# Editing a nanobody against a YggU family protein

A lysine sits at the heart of this binding site, on a strand of a YggU family protein from the Parcubacteria group. The starting nanobody reaches it with each of its binding loops, CDR1, CDR2 and CDR3. All structures and binding effects described here come from a prediction model, not from laboratory experiments.

Target sequence: MYIKVEVLAGAKEESVEKTGCDSFVISVREKAEQNSANRRILELIRTEFGGRGVVVKIISGHHSPRKILSVEKPPPRRPAEEARKNPPEKRDLK

Starting nanobody: QVQLVESGGGLVQAGGSLRLSCAASGRTDSIAAMGWFRQAPGKEREFVAAIRLISGRTYYADSVKGRFTISRDNAKNTVYLQMNSLKPEDTAVYYCAARSHMTGSYSNEEYYDYWGQGTQVTVSS

Modelled complex:
């Protein structure tokens, strides 16, 4: 999925605010000319979308305050149904 | 312009259960999280529970942990508070609240932008 982000770099405090169904305003302490600002933005968005296994990439606006990011969540965990050698009762899916 | 409408309050005996609902309407696109606060007569309003709508991560006050469960139905813009093992000290007006800020403490009412009118929960002994 794609999200729109407006970045306020060099802010006194960090924040993330949702402004629409796919839009956010992010404040980071890192300055705009630092590569660390983009890295921190990706980390904040990854956390807000569930953390573990979430992949966030900048699609456009690497050097712009207005960016488009891709957010890909990990696939749902599935039982190994096709490879089962024994009846399902030997498998705890809880 | 977000409206929050609570329902499900009422009178219940101690040890009983009750389920509160909060439906959001209006410009709900900016809502990032919803939660519940409560206020007993003569006391300050206190945090009960919250849920992040995108991730589903939940937060609970220590006094309700293990007894209350917050859940969401994003398709209906609705959150629920399942209250089990109710005690007389749970008697309060329960307020639904919503916020656009995704950072900061979820127990801090200052971060909540929209509030419902409240629903009374009374637990008799």
């Amino acid at each position: 999925m794609y999200i729109k982000v407006e970045v306020l770099a060099g802010a006194k405090e960090e924040s993330v605010e949702k402004t629409g169904c796919d839009s956010f305003v992010i404040s980071v302490r890192e300055k705009a000319e630092q590569n660390s600002a983009n890295r921190r933005i990706l980390e904040l968005i990854r956390t807000e979308f569930g953390g573990r296994g979430v992949v966030v990439k900048i699609i456009s606006g690497h050097h712009s305050p207005r960016k488009i990011l891709s957010v890909e969540k990990p696939p749902p965990r599935r039982p190994a149904e096709e490879a089962r050698k024994n009846p399902p009762e030997k498998r705890d899916l809880k | 312009q977000v409206q929050l409408v609570e329902s499900g309050g009422g009178l219940v005996q101690a040890g009983g259960s009750l389920r509160l609902s909060c439906a959001a309407s209006g410009r709900t696109d900016s809502i990032a999280a919803m939660g519940w606060f409560r206020q007993a007569p003569g006391k300050e309003r206190e945090f009960v529970a919250a849920i992040r709508l995108i991730s589903g991560r939940t937060y609970y006050a220590d006094s309700v942990k293990g007894r209350f469960t917050i859940s969401r139905d994003n398709a209906k813009n609705t959150v629920y508070l399942q209250m089990n093992s109710l005690k007389p000290e749970d008697t309060a007006v329960y307020y639904c609240a919503a916020r656009s800020h995704m950072t900061g403490s979820y127990s801090n009412e200052e971060y909540y932008d929209y509030w419902g009118q409240g629903t009374q929960v009374t637990v008799s002994s």

Numbering is sequential along each chain and follows no antibody scheme. The lysine is target Lys18, in a strand running from Ser15 to Gly20. Target Phe24 and the helix residues Glu48 and Phe49 also form part of the site.

In the nanobody's CDR1, Asp29, Ser30 and Ala32 meet the target between Lys18 and Cys21. In CDR2, Arg52 forms a salt bridge with target Glu48, while Ile54 rests against Lys18 and the phenylalanines. In CDR3, Ser100 and Met102 pair backbone to backbone with target Lys18 and Val16, respectively, with Thr103 alongside. Each mutant is compared with the parent sequence, meaning the best design so far.

## Met102Trp

Predicted binding of the target deteriorates sharply after Met102Trp. In the parent sequence, this CDR3 methionine lies against target Val16, Phe24 and Glu48 while its backbone hydrogen bonds to that of Val16. With tryptophan, the model cannot place the nanobody reliably. A flexible side chain can follow an uneven surface, and the rigid indole may be too bulky to do so.

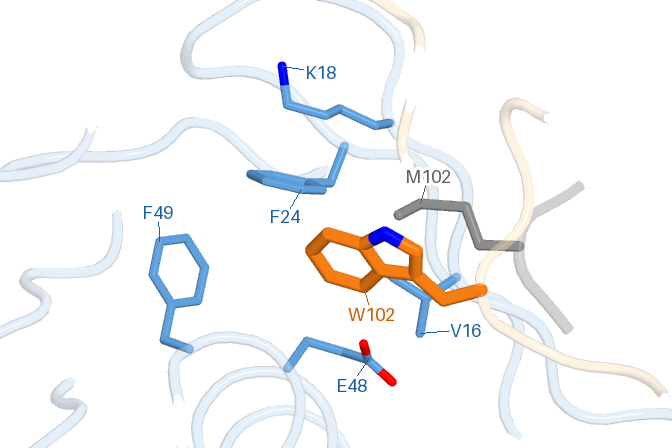
Met102Trp is shown with target Val16, Lys18, Phe24, Glu48 and Phe49, with the old side chain gray, the new one orange and target residues blue. Here and below, any dashes link polar atoms that lie close in one sampled model; a bond that most other predictions lack is treated as absent in the text.

## Ile54Leu/Ser100Leu

The Ile54Leu/Ser100Leu change is predicted to hurt binding severely. Binder Ile54 normally contacts target Lys18, Phe24 and Phe49, and binder Ser100 touches and hydrogen bonds to target Glu17. The mutant has no trustworthy bound arrangement. Leucine moves the side chain's branch point at 54 and replaces a small hydroxyl group with hydrocarbon at 100. Either edit, or both, could be responsible, and neither is kept.

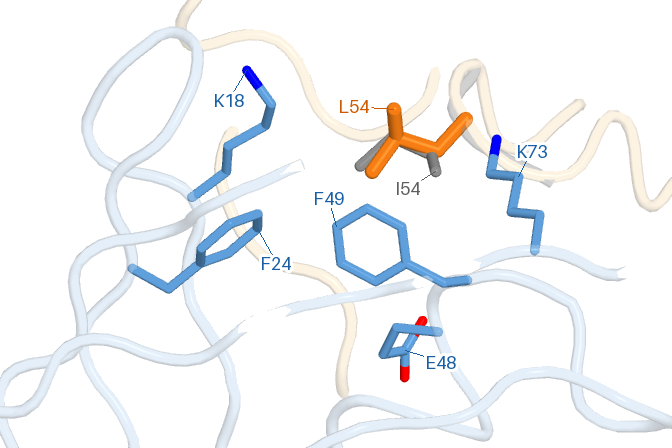
Ile54Leu is shown with target Lys18, Phe24, Glu48, Phe49 and Lys73, with the mutant laid onto the earlier design's pose.

## Ser30Ile

When Ser30Ile is introduced, the modelled complex is tighter. This CDR1 position leans on target Thr19 before and after, and binder His101 gains a contact with target Glu17. Isoleucine plausibly offers more nonpolar surface to the threonine's methyl group, although the adjustment in CDR3 may also contribute. Ser30Ile joins the parent sequence.

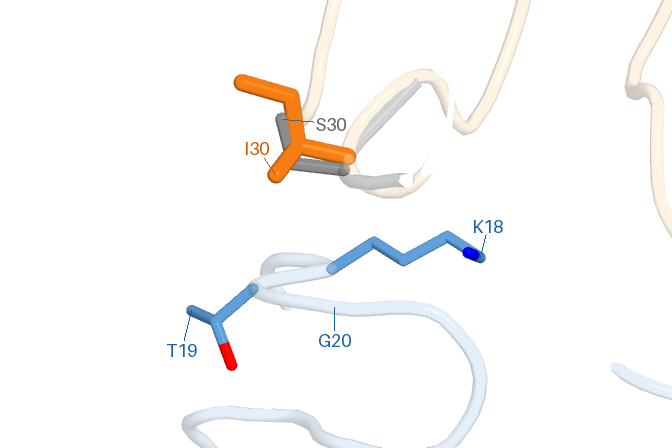
Ser30Ile is shown with target Lys18, Thr19 and Gly20.

## Thr103Ser

For Thr103Ser, the model expects binding to fall. The CDR3 threonine touches target Ser15 and Val16 and hydrogen bonds to the Val16 backbone. Serine keeps that bond and the Ser15 contact but no longer packs against Val16, and binder His101 loses target Glu17. Since serine is threonine without a methyl group, that small piece of hydrocarbon appears to matter. Thr103 stays.

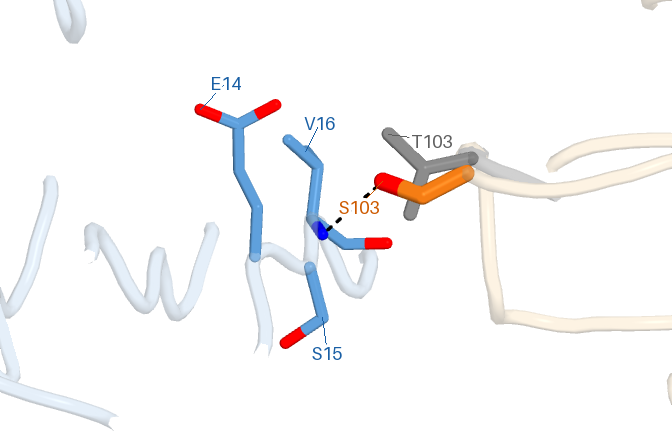
Thr103Ser is shown with target Glu14, Ser15 and Val16, with the old binder laid onto the new pose.

## Ile31Val/Ala33Gly

As far as predicted binding goes, Ile31Val/Ala33Gly is beneficial. Binder position 31 only grazes target Lys18 with either side chain, and position 33 has no lasting target contact, so direct contacts do not explain the gain. The nanobody does shift on the target, and trimming CDR1 may let it settle more comfortably. The effects of these edits cannot be separated, and both enter the parent sequence.

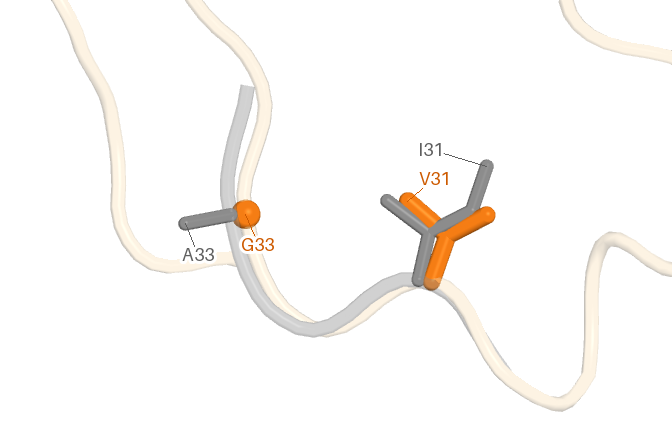
Ile31Val/Ala33Gly is shown, with no target residue close enough to be drawn.

## Ala32Val

Ala32Val gives a far worse predicted binder. Both side chains reach from CDR1 to target Lys18, but in the mutant, binder Ile54 loses its contact with target Phe24. Valine's extra methyl groups may act as a wedge that holds CDR2 away from its hydrophobic patch. An edit can thus preserve its own contact while disturbing another loop. Ala32 is retained.

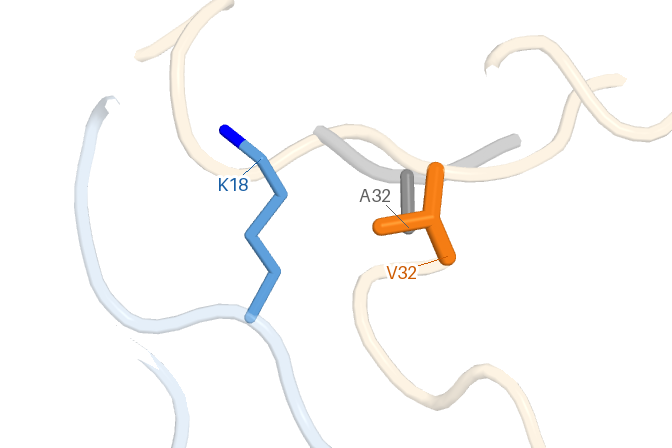
Ala32Val is shown with target Lys18.

## Asp29Leu

Computed binding deteriorates after Asp29Leu. The CDR1 aspartate lies against target Gly20 and Cys21, and its backbone hydrogen bonds to Lys18. Leucine preserves the bond and the Cys21 contact but loses Gly20. The end of this target strand may suit a short, polar side chain better than a hydrophobic one, and the edit is dropped.

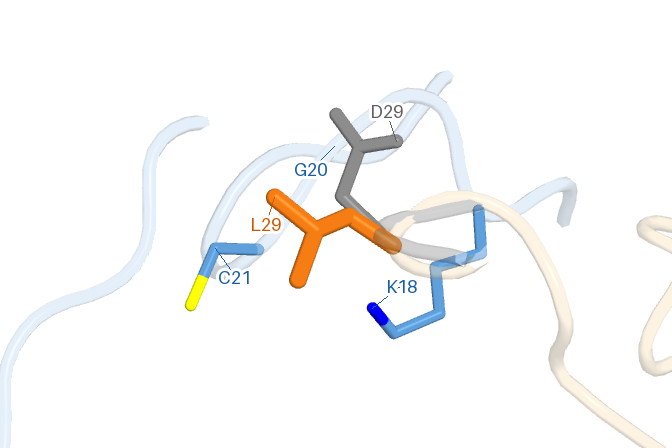
Asp29Leu is shown with target Lys18, Gly20 and Cys21.

## Asp29Tyr

The Asp29Tyr change hurts predicted binding. Tyrosine retains the backbone bond to target Lys18 and touches both Gly20 and Cys21, so the contacts offer no explanation. Losing Gly20 therefore cannot be a cause shared with the leucine mutant. Both replacements add bulk and remove a negative charge, which suggests that aspartate's size or polarity matters. Asp29 stays.

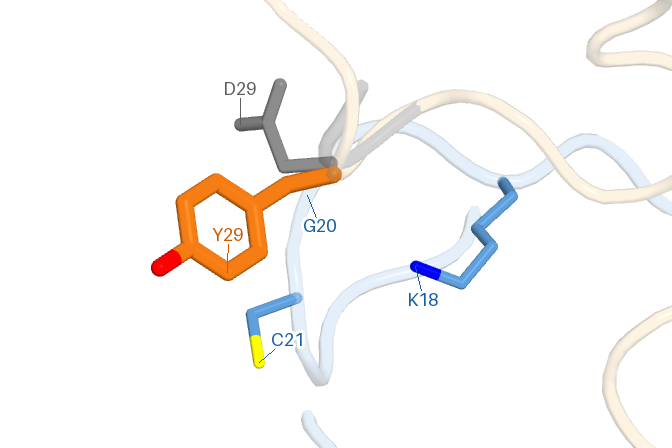
Asp29Tyr is shown with target Lys18, Gly20 and Cys21.

## Val31Tyr

With Val31Tyr, the complex is predicted to be much weaker. Tyrosine, like valine, merely brushes target Lys18, so the cause is not evident at the interface. A large ring at this position might distort CDR1, whose neighboring residues do contact the target. The parent sequence keeps Val31.

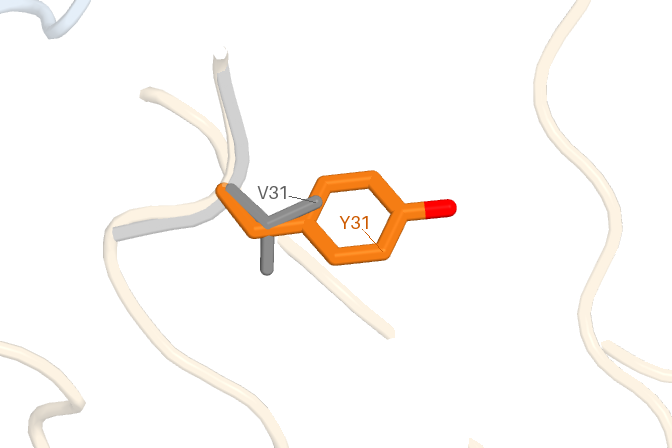
Val31Tyr is shown, with no target residue near enough to be drawn.

## His101Leu

For His101Leu, the model expects binding to rise. The CDR3 histidine rests on target Glu17, whereas leucine only skims Ser15, Val16 and Glu17, so closer contact does not account for the gain. Position 101 lies between the binder residues that pair with the target backbone, and leucine may better support that extended conformation. His101Leu is carried into the parent sequence.

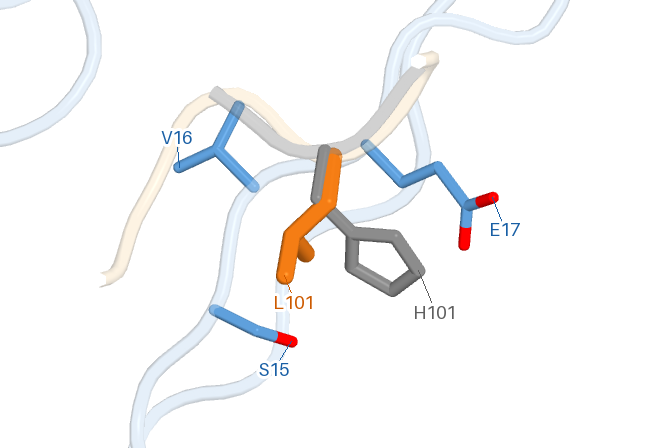
His101Leu is shown with target Ser15, Val16 and Glu17.

## Thr103Arg

For modelled binding, Thr103Arg is detrimental. Arginine still touches target Ser15 and Val16, reaches Leu44 and forms a salt bridge with Glu14. However, it gives up the hydrogen bond to the Val16 backbone and brings its positive charge near target Arg40, and the nanobody shifts. These costs seem to outweigh the new salt bridge, and Thr103 remains.

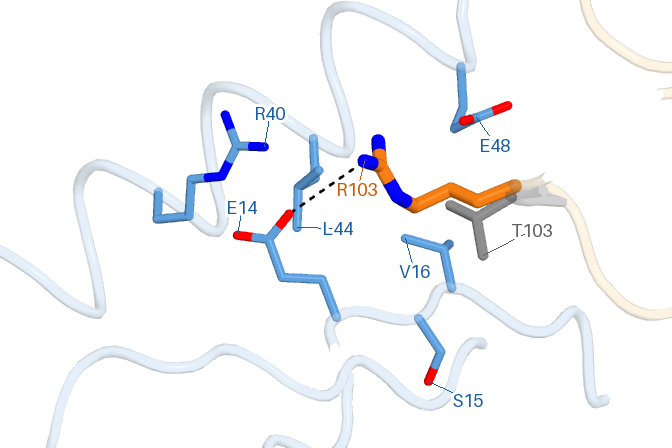
Thr103Arg is shown with target Glu14, Ser15, Val16, Arg40, Leu44 and Glu48.

## Ser55Tyr

Ser55Tyr brings essentially no change in predicted binding. The CDR2 serine hardly reaches target Glu48, Phe49 and Gly50, while tyrosine settles against Phe49 and Gly50. Binder Arg52 and Thr103 also gain packing with target Glu48, and Arg52 hydrogen bonds to its backbone. The added contacts bring no evident benefit, perhaps because burying polar groups carries a cost of its own. Ser55 is kept.

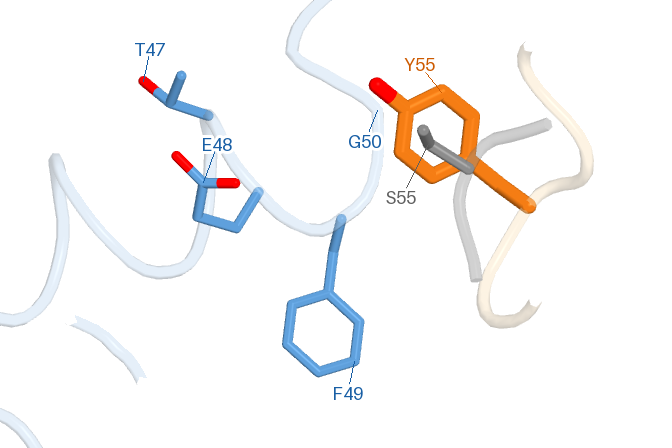
Ser55Tyr is shown with target Thr47, Glu48, Phe49 and Gly50.

## Ile30Val

Predicted binding remains comparable after Ile30Val. Both side chains are nonpolar, branch at the beta carbon and sit against target Thr19. Taken with the earlier move away from serine, this suggests that a modest hydrophobic group suffices here and that isoleucine's extra carbon adds little. The parent sequence retains Ile30.

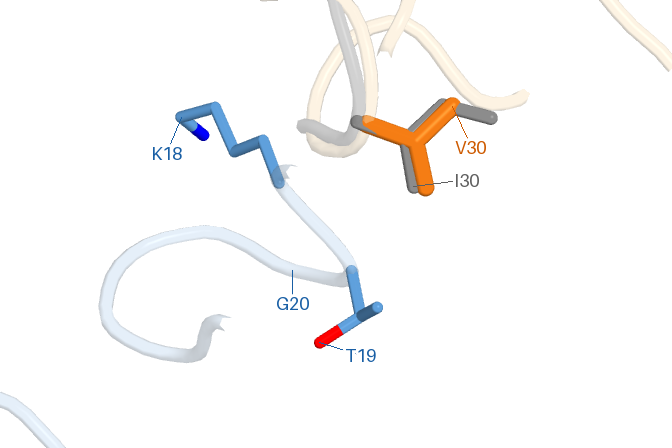
Ile30Val is shown with target Lys18, Thr19 and Gly20.

## Ala32Thr/Ser55Arg

The Ala32Thr/Ser55Arg change is expected to hurt binding. Binder Thr32 still meets target Lys18, and Arg55 lies against target Gly50. Elsewhere, binder Asp29 and Arg52 gain hydrogen bonds to the backbones of target Cys21 and Glu48, respectively, and Leu101 closes onto target Glu17. Against that, Asp29 loses its packing with target Gly20 and Cys21, and binder Ile54 loses target Lys18.

As with Ala32Val, a branched residue at 32 coincides with a lost Ile54 contact. That casts suspicion on threonine, but neither edit is tested alone, and both are dropped.

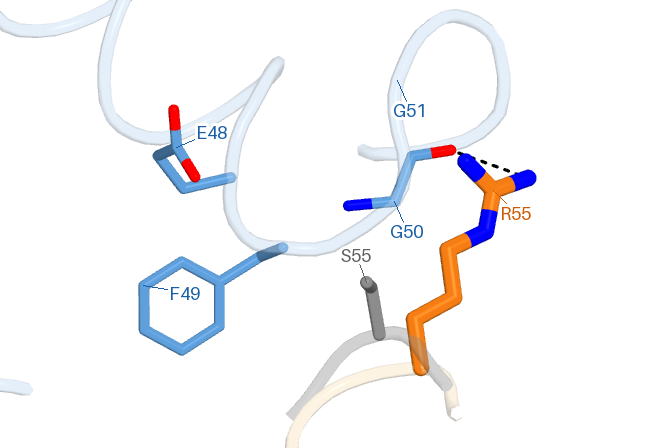
Ser55Arg is shown with target Glu48, Phe49, Gly50 and Gly51.

## Leu101Met

When Leu101Met is introduced, the computed complex is about as tight as before. Methionine makes fuller contact with target Ser15 and Glu17 than leucine does. Both residues are nonpolar, ring-free and similar in size, and that shared character may matter more than how closely they approach the strand. Leu101 stays.

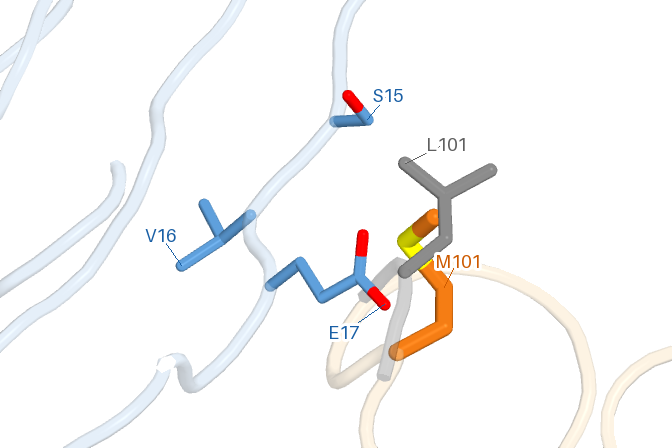
Leu101Met is shown with target Ser15, Val16 and Glu17.

## Ile54Pro

For Ile54Pro, the model expects binding to fall. In the current parent sequence, Ile54 nestles against target Lys18, Phe24 and Phe49, and its backbone hydrogen bonds to target Lys73. Proline loses all of these and just grazes Glu48, while binder Tyr59 picks up target Asp92. Proline's short ring probably cannot cover the aromatic patch, and it may also bend CDR2. Ile54 is retained.

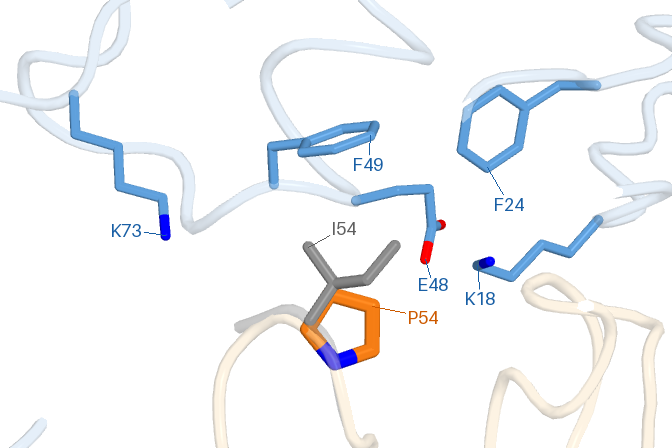
Ile54Pro is shown with target Lys18, Phe24, Glu48, Phe49 and Lys73.

## Leu101Tyr

As far as binding the target goes, Leu101Tyr is predicted to be detrimental. Tyrosine replaces leucine's light touch along the strand with packing against target Glu17, much as histidine had. Methionine reaches Glu17 without penalty, so that contact is unlikely to be the problem. More plausibly, aromatic rings fit this part of CDR3 poorly. The edit is not kept.

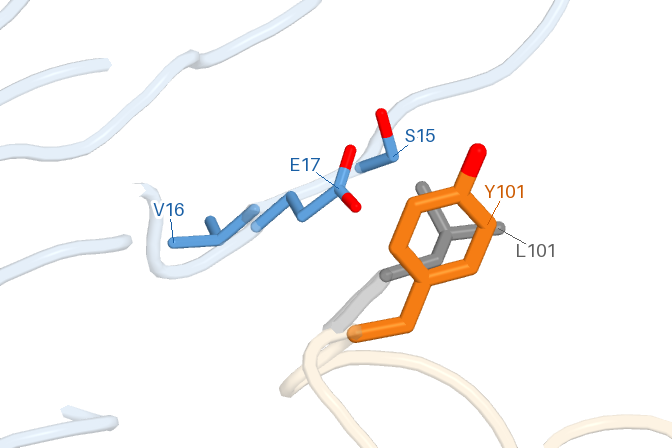
Leu101Tyr is shown with target Ser15, Val16 and Glu17.

## Arg27Lys

Arg27Lys makes no appreciable difference to modelled binding. The CDR1 arginine has only glancing contact with target Thr19 and Gly20, and lysine has no persistent contact at all. Exchanging one positive side chain for another at the rim presumably leaves little to gain or lose. The parent sequence is unchanged.

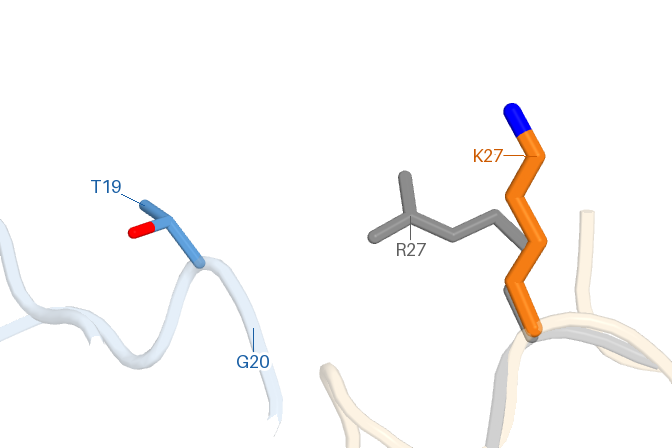
Arg27Lys is shown with target Thr19 and Gly20.

## Thr103Ile

Predicted binding deteriorates greatly after Thr103Ile. Isoleucine keeps the contact with target Ser15 but loses both the packing and the hydrogen bond at Val16. A new contact between binder Met102 and target Lys18 does not compensate. Serine preserves the bond and arginine the packing, and each suffers less, which suggests that threonine suits this spot by supplying both. Thr103 stays.

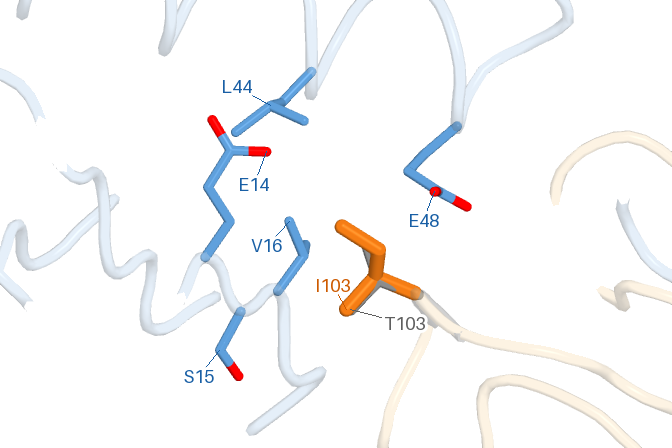
Thr103Ile is shown with target Glu14, Ser15, Val16, Leu44 and Glu48, with the old binder laid onto the new pose.

## The final design

The best design overall is Ser30Ile/Ile31Val/Ala33Gly/His101Leu. It is predicted to bind far better than the starting nanobody, and its interface is modelled with confidence.

Final sequence: QVQLVESGGGLVQAGGSLRLSCAASGRTDIVAGMGWFRQAPGKEREFVAAIRLISGRTYYADSVKGRFTISRDNAKNTVYLQMNSLKPEDTAVYYCAARSLMTGSYSNEEYYDYWGQGTQVTVSS

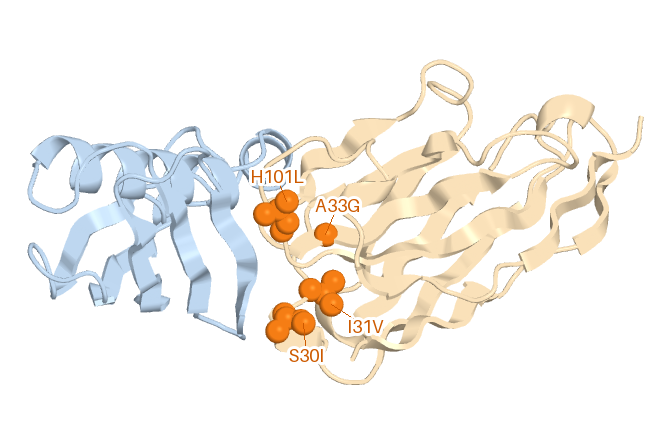
The whole final complex is shown with the target pale blue, the binder pale orange and the side chains that differ from the start as orange spheres.

## What this target wants from a binder

The predictions favor a CDR3 that pairs with the target backbone at Val16 and Lys18. Within that loop, they prefer leucine or methionine at 101, methionine over tryptophan at 102, and threonine, with its hydroxyl and methyl groups, at 103. In CDR2, they favor Ile54 against target Lys18, Phe24 and Phe49. The hydrogen bond from binder Ser100 to target Glu17 and the salt bridge from binder Arg52 to target Glu48 remain in the final design, although no mutant isolates their value.

In CDR1, the predictions favor aspartate at 29, isoleucine or valine at 30 against target Thr19, and a small alanine at 32 beside target Lys18. Val31 and Gly33 are favored as a pair. Lysine at 27 and, in CDR2, tyrosine at 55 are tolerated without benefit.

The predictions argue against aromatic rings at binder positions 29, 31, 101 and 102, leucine at 29, branching at 32, proline at 54, and any residue at 103 that gives up either the packing or the hydrogen bond with target Val16. Above all, they favor side chains that fit the existing loops, since extra contacts alone do not reliably improve predicted binding.